The target is bacterial peptide deformylase.

Target sequence: MPKLLNIITHPNEILREKSVVIKKTDILKLEMKKLCEDMTLTMLEKDGVGLAAPQIGKNIRLAVVNTKSGPLHIFNPEIVKFSWTKEWGEEGCLSVPGVFGQVKRSKTIICNYTDKEGAPQSIEVSGLMARVFQHEIDHLDGILFIDKAKKIK

Starting nanobody, numbered sequentially along the chain: QVQLVESGGGLVQPGGSLRLSCAASGFTISTYNLAWFRQAPGKEREGVSWLSAIGGIPTYVDSVKDRFTISRHNANNTVYLQMNMLKPEDTAIYYCAAGTPFGARRKEGSYIYWGQGTQVTVSS

Predicted complex (target, then binder):
């Protein structure tokens, strides 16, 4: 049974630590599958468009992103291309409740990651999805959107 | 510079219909969660209908389900609320709101941009 996880909130220091790379063999373990299920439930129940493992107290390079095709788990994500074109967009964060601000992000990115079957993947995303990927990957590096935001409300 | 302007409210008999419009300027609605809220006399403002940025998925409070329809027209940058089978209990000021998809869709506090409201009165 998937479990609803507690969200870690700013200024808790775990949100500022760099997350560690997950070994390929660990991705396939039952414990990791359960964690992915718990993170997905937590994201969806909290109405989030993404959730990174540091936000639930795990210092590992894993995030889940809510896409039109459903939740997508990204292990060890790495953005390998950022478009020159950038755009402002409103962001918020489950870990910084009640705070919103405008953040400038690349409009299009190419991201490499390992999926939950352990297979290498590459994805090109634009617009809102590119913003969500950049936001969640920042979490894995200890960066919160408030570090980059303007016009904070 | 950012503005939401509601229109289409008015007086209508029970069982009647109204279509509310919410014109947005200064931002593009297609990447925001969109919502209609209402506040009846002497009551707290409540959410009525929501339209998710991801997937354009509509949801409704139970009391208006199957009677109200939220939609958007991206070319006109406008959000709509079609209200059918109106009841006296639907009498309220209706507000259009937009919020980042990073915020909880159904929480009022997640909505950043608000219109001034349009009055809907359902009475004979």
């Amino acid at each position: 049974m998937p479990k609803l996880l507690n969200i870690i909130t700013h200024p808790n220091e775990i949100l500022r630590e760099k997350s560690v790379v997950i070994k390929k063999t660990d991705i396939l373990k039952l414990e990791m599958k359960k964690l992915c299920e718990d993170m997905t439930l937590t994201m969806l129940e909290k109405d989030g468009v993404g959730l990174a493992a540091p936000q639930i107290g795990k210092n590992i390079r894993l995030a889940v992103v809510n896409t039109k095709s459903g939740p997508l788990h990204i292990f060890n994500p790495e953005i390998v291309k950022f478009s020159w074109t950038k755009e402002w967009g409103e962001e918020g964060c489950l870990s910084v409740p009640g705070v919103f601000g405008q953040v400038k992000r690349s409009k299009t990115i190419i991201c490499n990651y390992t999926d939950k079957e352990g297979a290498p993947q590459s994805i090109e995303v634009s617009g809102l999805m590119a913003r969500v990927f950049q936001h969640e990957i920042d979490h894995l590096d200890g960066i919160l959107f408030i570090d980059k935001a303007k016009k904070i409300k | 510079q950012v503005q939401l302007v509601e229109s289409g409210g008015g007086l209508v008999q029970p069982g009647g219909s109204l279509r509310l419009s919410c014109a947005a300027s200064g931002f593009t609605i297609s990447t925001y969660n969109l919502a209609w809220f209402r506040q009846a006399p002497g009551k707290e403002r409540e959410g009525v209908s929501w339209l998710s940025a991801i997937g354009g998925i509509p949801t409704y409070v139970d009391s208006v389900k199957d009677r109200f329809t939220i939609s958007r027209h991206n070319a006109n940058n406008t959000v709509y609320l079609q209200m059918n089978m109106l009841k006296p209990e639907d009498t309220a000021i209706y507000y259009c709101a937009a919020g980042t998809p990073f915020g909880a869709r159904r929480k009022e506090g997640s909505y950043i941009y608000w219109g001034q409201g349009t009055q809907v009165t359902v009475s004979s």

Every structure here is a computed model, and every binding outcome is a prediction drawn from it, not a measurement.

## Round 1: F102Y/G109A/S110D/Y113D

In the binder's CDR3, F102 nestles among target V49, E91, G92, R131, V132 and H135. Binder G109 and S110 graze target F100, and binder Y113 hydrogen-bonds to target E90. What does F102Y/G109A/S110D/Y113D do to affinity?

It sharply reduces predicted affinity, and the starting design remains the current lead. No reliable pose emerges, so we can only guess why: an added hydroxyl may crowd the pocket, or aspartate 113 may repel target E90.

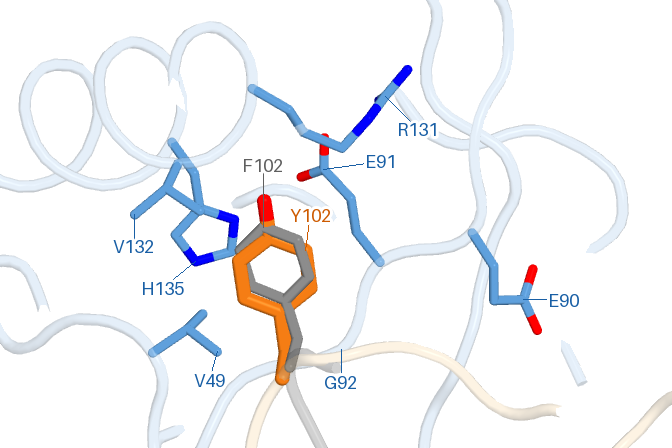
F102Y, with the old side chain gray, the new one orange, and target residues including V49, V132 and H135 blue. In every panel, a dashed line is a polar contact in that particular model; some don't hold up in repeat predictions, and the text doesn't count them.

## Round 2: G55S/T100F/F102Y/G103N

Binder T100 hydrogen-bonds to the backbone of target E90 and rests against target E91 and F100. Binder F102 fills its pocket, while G55 and G103 skim target K68 and D47, respectively. What is your best estimate: does G55S/T100F/F102Y/G103N strengthen, weaken or preserve binding?

It weakens binding greatly, by this prediction. Again the binder cannot be placed with confidence. Both rounds share F102Y, which makes it a suspect, though neither isolates it.

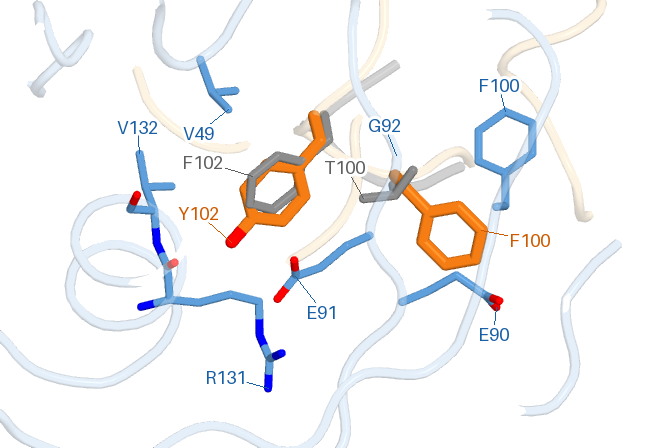
F102Y and T100F, with target V49, E90, F100 and R131.

## Round 3: P101A

Binder P101, in CDR3, leans on target L128. Is P101A a gain-of-affinity mutation?

Yes, predicted affinity improves, and this becomes the current lead. Alanine touches the same leucine, so the contacts do not explain the gain. Proline restricts the backbone, and removing it may let the loop settle more comfortably.

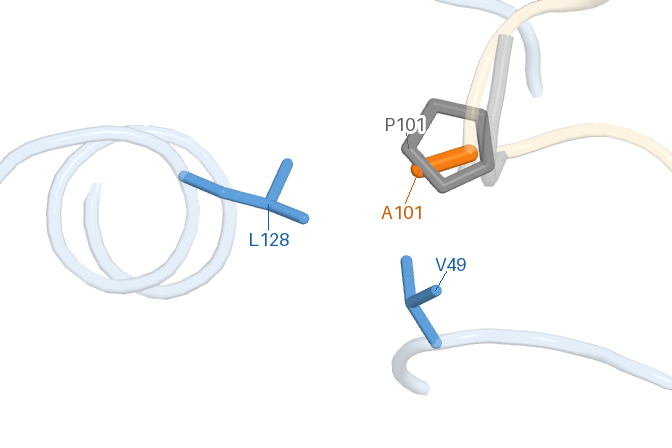
P101A, with target V49 and L128.

## Round 4: T100S/A104D/I112L

Binder T100 bonds to the backbone of target E90, and both it and binder I112 lie against target E90 and F100. Binder A104 just reaches target K46 and D47. Is T100S/A104D/I112L harmful or helpful?

Helpful, the prediction suggests, and all three mutations join the current lead. Serine keeps the hydrogen bond, and leucine keeps both neighbors. Binder D104 sits against target D47 despite their like charges, while binder R106 gains a hydrogen bond to the backbone of target E45. That bond may offset the repulsion, but no single mutation can claim the credit.

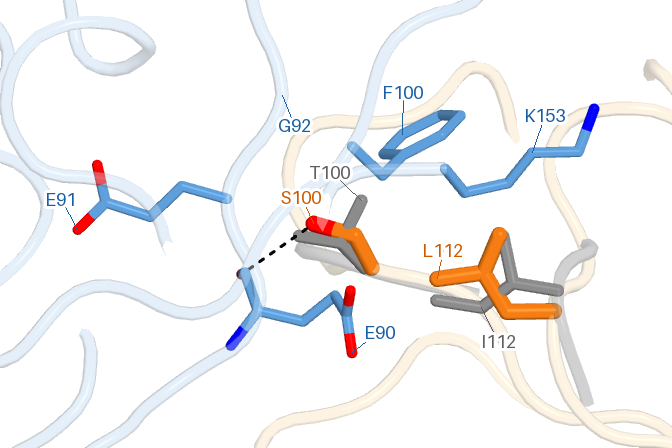
T100S and I112L, with target E90, E91 and F100.

## Round 5: A101S/G103Y/R105K

Binder A101 touches target L128, and binder G103 brushes target D47 and F100. Binder R105 holds that same D47 through a salt bridge and a backbone hydrogen bond. What does A101S/G103Y/R105K do to affinity?

Predicted affinity falls steeply, and there is no dependable pose to inspect. Tyrosine may be hard to accommodate where glycine sits, or lysine may supply arginine's charge without its bonding geometry.

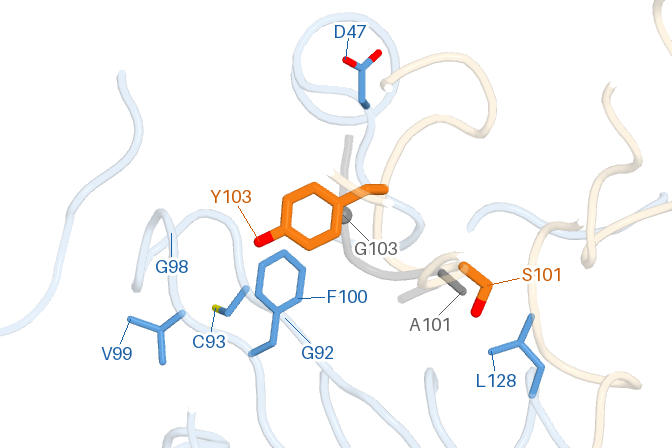
G103Y and A101S, with target D47, G92, F100 and L128.

## Round 6: S100G/A101L/G103E/Y113F

Binder S100 and Y113 both hydrogen-bond to target E90. Binder A101 meets target L128, and G103 lightly touches target D47 and F100. Would you expect S100G/A101L/G103E/Y113F to strengthen, weaken or preserve binding?

It weakens binding, as modeled. The pose shifts, with binder L101 and E103 bonding to the backbone of target G92 and G98, respectively. But the hydroxyls that held target E90 are gone, and the new contacts apparently do not make up for them.

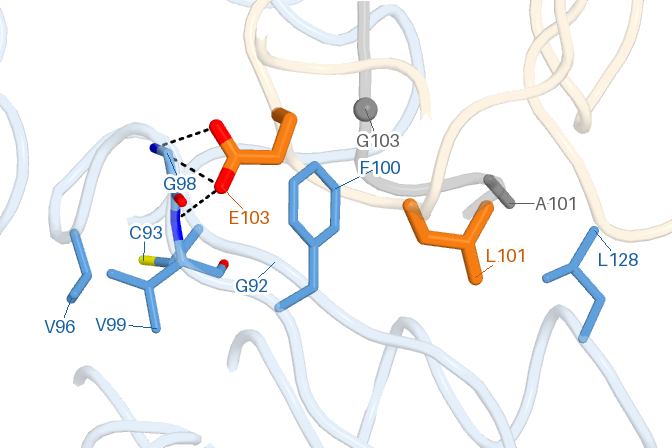
G103E and A101L, with target G92, G98, F100 and L128.

## Round 7: Y32D

In CDR1, binder Y32 rests against target E90. Does Y32D bring a gain in affinity?

No, it greatly reduces predicted affinity. Aspartate finds no lasting contact, and binder Y113 also loses its hydrogen bond to target E90. This mutation comes alone, so we can assign the loss to it. It probably both removes useful packing and brings a negative charge too near the glutamate.

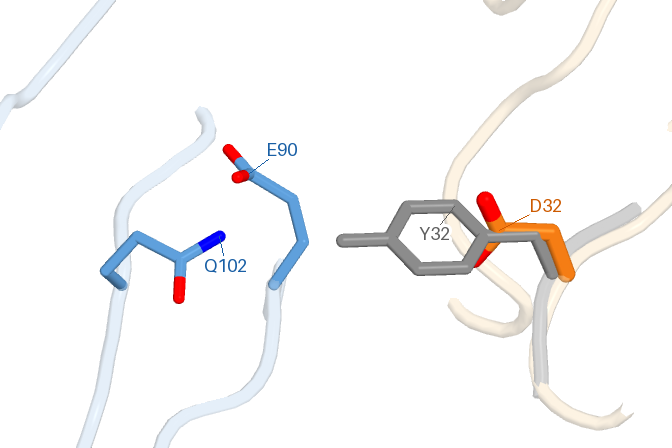
Y32D, with target E90 and Q102.

## Round 8: A101L/F102H/R106W

Binder A101 sits on target L128, binder F102 occupies the pocket, and binder R106 bonds to the backbone of target E45. Is A101L/F102H/R106W harmful or helpful?

Very harmful, according to the prediction. In a shifted pose, histidine hydrogen-bonds to target E136 but gives up target E91, R131 and V132. Leucine reaches target V49, L128 and R131, tryptophan has no steady partner, and the hydrogen bonds to target E90 disappear. A new polar bond in the pocket seems poor compensation for so much disruption.

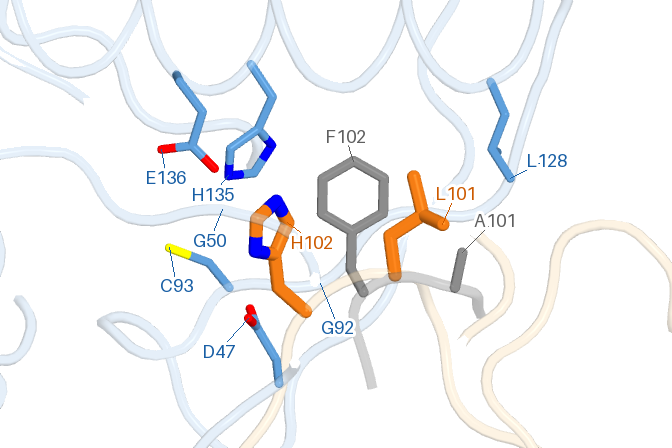
F102H and A101L, with target G92, L128, H135 and E136.

## Round 9: Y32G/S100T/F102L

Binder Y32 and S100 both contact target E90, and binder F102 lies among target V49, V132 and their neighbors. What happens to affinity with Y32G/S100T/F102L?

It is predicted to drop a long way, with no trustworthy pose. Threonine at binder position 100 already fits in the starting design, so suspicion falls more naturally on the lost aromatic rings.

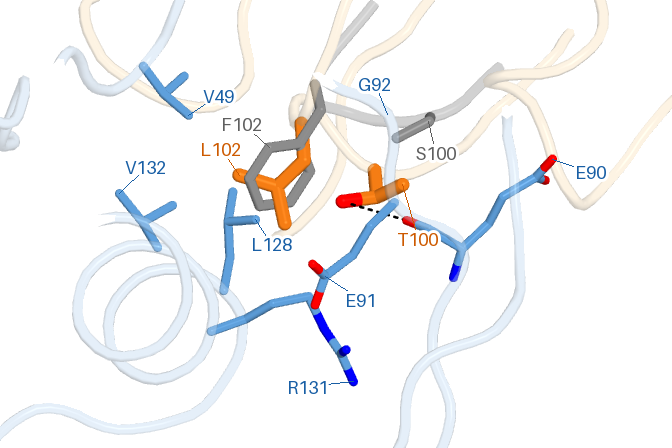
F102L and S100T, with target V49, E90, R131 and V132.

## Round 10: Y32G/S110A/Y113F

Binder Y32 presses on target E90, binder Y113 hydrogen-bonds to it, and binder S110 grazes target F100. By your estimate, does Y32G/S110A/Y113F strengthen, weaken or preserve binding?

It weakens binding markedly, by the computed estimate. Alanine keeps the glancing contact, but neither G32 nor F113 of the binder stays in touch with the target. The loosened hold around target E90 is the likely cost.

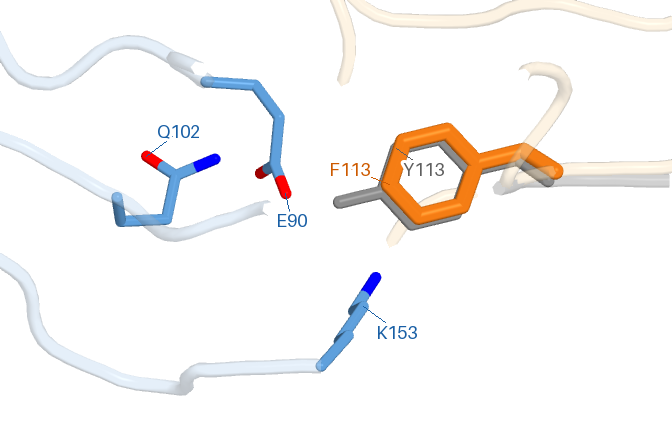
Y113F, with target E90, Q102 and K153.

## Round 11: T31Y/Y32V/G55F

Binder Y32 meets target E90, while its neighbor T31 only skims target L128. In CDR2, G55 brushes target K68. Is T31Y/Y32V/G55F a gain-of-affinity combination?

No, predicted affinity is much lower. The new tyrosine reaches target G127 and the phenylalanine covers target N66, T67 and K68, yet valine makes no stable contact. Extra packing elsewhere may be unable to replace what binder Y32 provides.

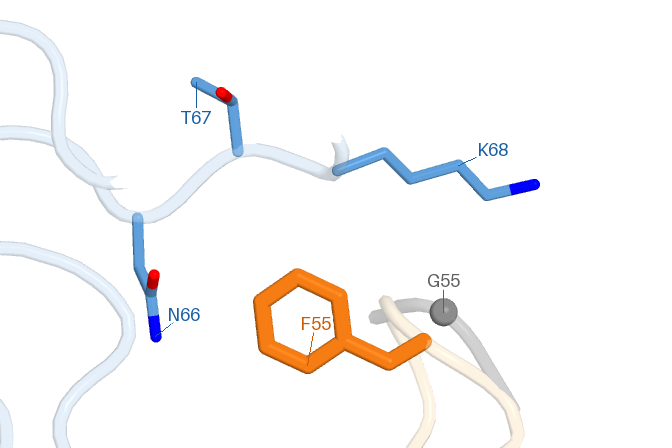
G55F, with target N66, T67 and K68.

## Round 12: I57T

Binder I57, in CDR2, has no consistent contact with the target. Is I57T harmful or helpful?

Neither, apparently: predicted binding is about the same, and the current lead keeps isoleucine. Threonine also stays clear of the target, which probably explains the tolerance. Nearby, binder I54 trades target L128 for N66.

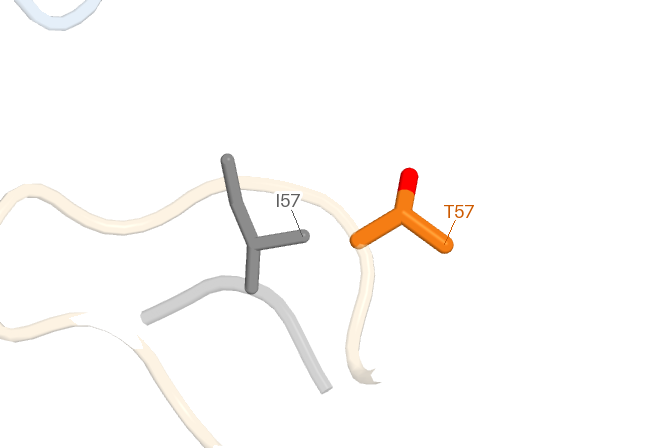
I57T, with no target residue close enough to be drawn.

## Round 13: Y32F/G103E/D104Y/L112R

Binder Y32 and L112 both touch target E90, with L112 also on target F100. Binder D104 lies against target D47, and G103 grazes target D47 and F100. What does Y32F/G103E/D104Y/L112R do to affinity?

It cuts predicted affinity severely. Arginine forms a salt bridge with target E90, but also approaches the positive target K153. Glutamate settles on target F100, and tyrosine on target K46 and D47. Meanwhile binder F32 loses contact, and binder S100 and R106 lose their bonds to the target backbone. The salt bridge may cost more than it returns, though the mutations cannot be separated.

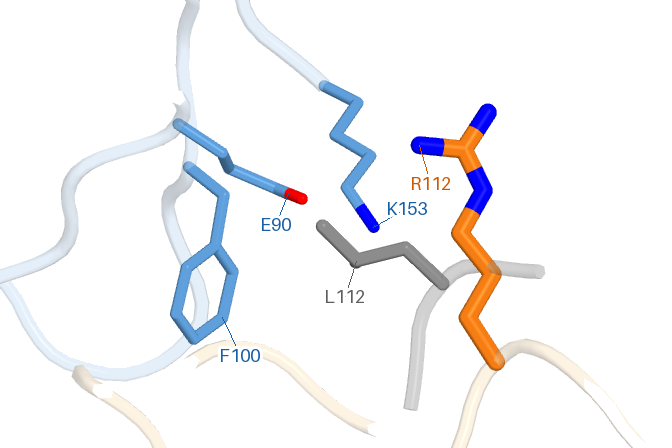
L112R, with target E90, F100 and K153.

## Round 14: R105G

Binder R105 engages target D47 through packing, a backbone hydrogen bond and a salt bridge. Your best estimate, then: does R105G strengthen, weaken or preserve binding?

It weakens binding substantially, by this prediction. Glycine makes a backbone bond with target K46, and binder S52 picks up target D47, but the salt bridge is gone. Binder S100 also lets go of target E90, suggesting that arginine helps position the whole loop.

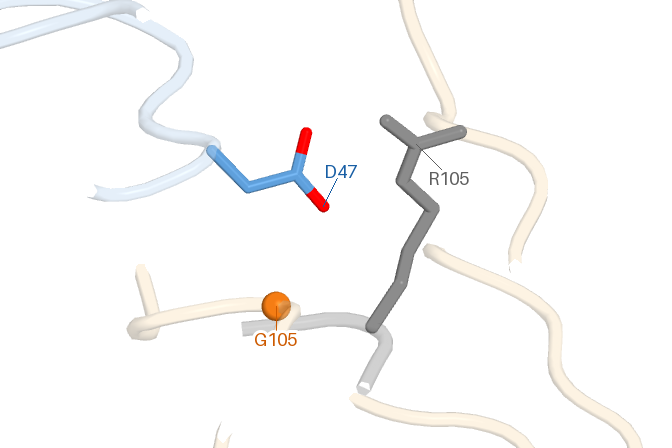
R105G, with target D47.

## Round 15: Y32N/S100R/F102Y

Binder Y32 leans on target E90, binder S100 bonds to that residue's backbone, and binder F102 fills the pocket beside target V132. Does Y32N/S100R/F102Y bring a gain in affinity?

No, the predicted loss is large. No convincing pose appears, as in every round containing F102Y. The pocket may resist a hydroxyl, but losing binder Y32 or forcing arginine into serine's space could also be responsible.

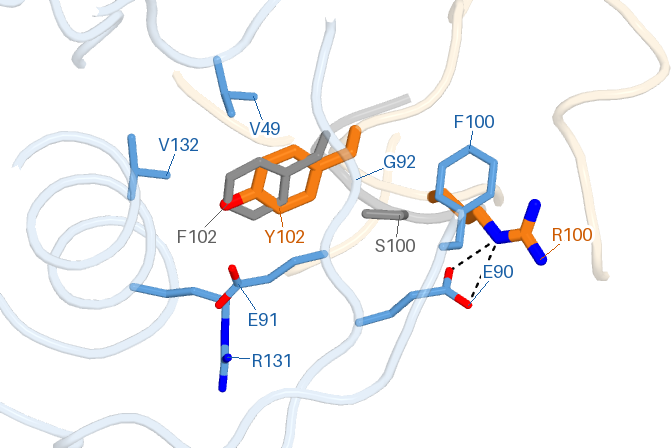
F102Y and S100R, with target V49, E90, F100 and V132.

## Round 16: N33I/P58T/G109L/S110Y

Binder N33 in CDR1 and P58 in CDR2 have no steady target partners. In CDR3, G109 and S110 only brush target F100. Is N33I/P58T/G109L/S110Y harmful or helpful?

Helpful, by the prediction, and all four mutations enter the current lead. Leucine covers target P97 and G98, while tyrosine lies against target L94 and P97 and hydrogen-bonds to the L94 backbone. Isoleucine reaches target D47, and threonine stays out of contact. Binder S100 switches its hydrogen bond from the backbone of target E90 to that of G92. The gain plausibly comes from covering fresh surface while retaining the main anchors, though no mutation is tested alone.

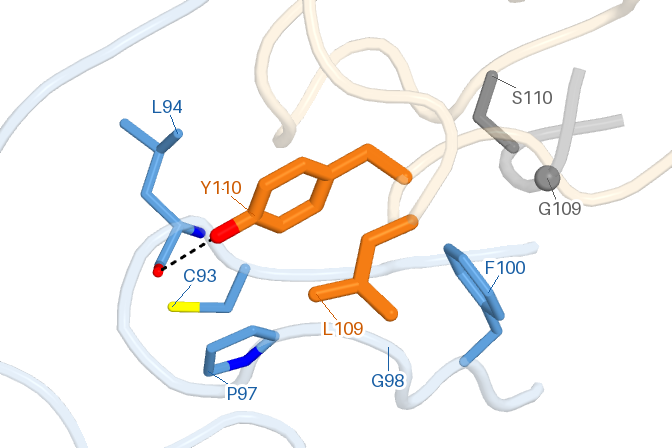
S110Y and G109L, with target L94, P97, G98 and F100.

## Round 17: F102L/R105Q/L109T

Binder F102 fills the pocket and now bonds to target L94, backbone to backbone. Binder R105 engages target E45, K46 and D47, and binder L109 covers target P97 and G98. What does F102L/R105Q/L109T do to affinity?

It lowers predicted affinity drastically. Leucine retains most pocket contacts, but glutamine offers target D47 a hydrogen bond with no salt bridge, and threonine only grazes target G98 and F100. Lost charge pairing and thinner packing probably add up.

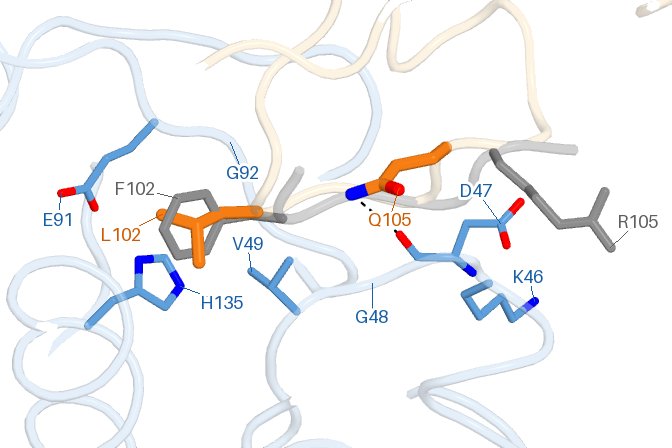
F102L and R105Q, with target K46, D47, V49 and H135.

## Round 18: A53E

Binder A53, in CDR2, makes only faint contact with target V49. Would you estimate that A53E strengthens, weakens or preserves binding?

It weakens binding greatly, as computed, and alanine stays. Glutamate reaches target L128, but binder T31, S52 and I54 lose their contacts with target L128, D47 and T67, respectively. A longer, charged side chain probably suits this hydrophobic spot poorly and displaces its neighbors.

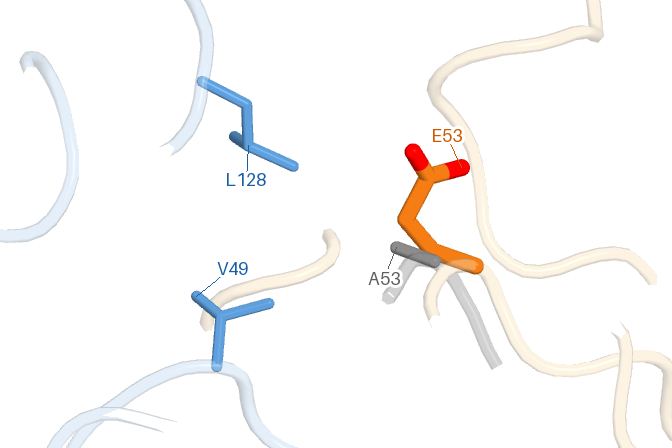
A53E, with target V49 and L128.

## What does this target want from a binder?

The best design is the one from round 16, predicted to bind far better than the start. It carries N33I/P58T/T100S/P101A/A104D/G109L/S110Y/I112L.

Final sequence: QVQLVESGGGLVQPGGSLRLSCAASGFTISTYILAWFRQAPGKEREGVSWLSAIGGITTYVDSVKDRFTISRHNANNTVYLQMNMLKPEDTAIYYCAAGSAFGDRRKELYYLYWGQGTQVTVSS

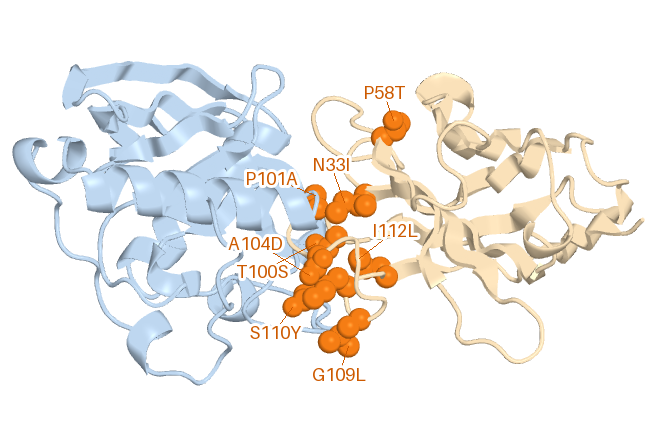
The final complex, with the target pale blue, the binder pale orange, and side chains that differ from the start as orange spheres.

The predictions favor keeping tyrosine at binder position 32 against target E90, and arginine at 105 paired with target D47. Single mutations support both choices. They also favor phenylalanine at 102, in the pocket lined by target V49, V132 and H135, although tyrosine, histidine and leucine are tried there only alongside other mutations.

Around these anchors, the favored binder has small residues at 100 and 101, with a serine hydroxyl to bond to the target backbone. It places isoleucine 54 on target V49, L128 and M129, leucine 112 on target E90 and F100, and tyrosine 113 in a hydrogen bond, finally with target K153. Added bulk is favored as a group at binder positions 33, 109 and 110, where isoleucine meets target D47 and leucine and tyrosine cover the target loop from L94 to G98.

The predictions argue against acidic residues at binder positions 32 and 53, proline at 101, and removing arginine 105. Above all, they favor new contacts that leave the existing anchors in place.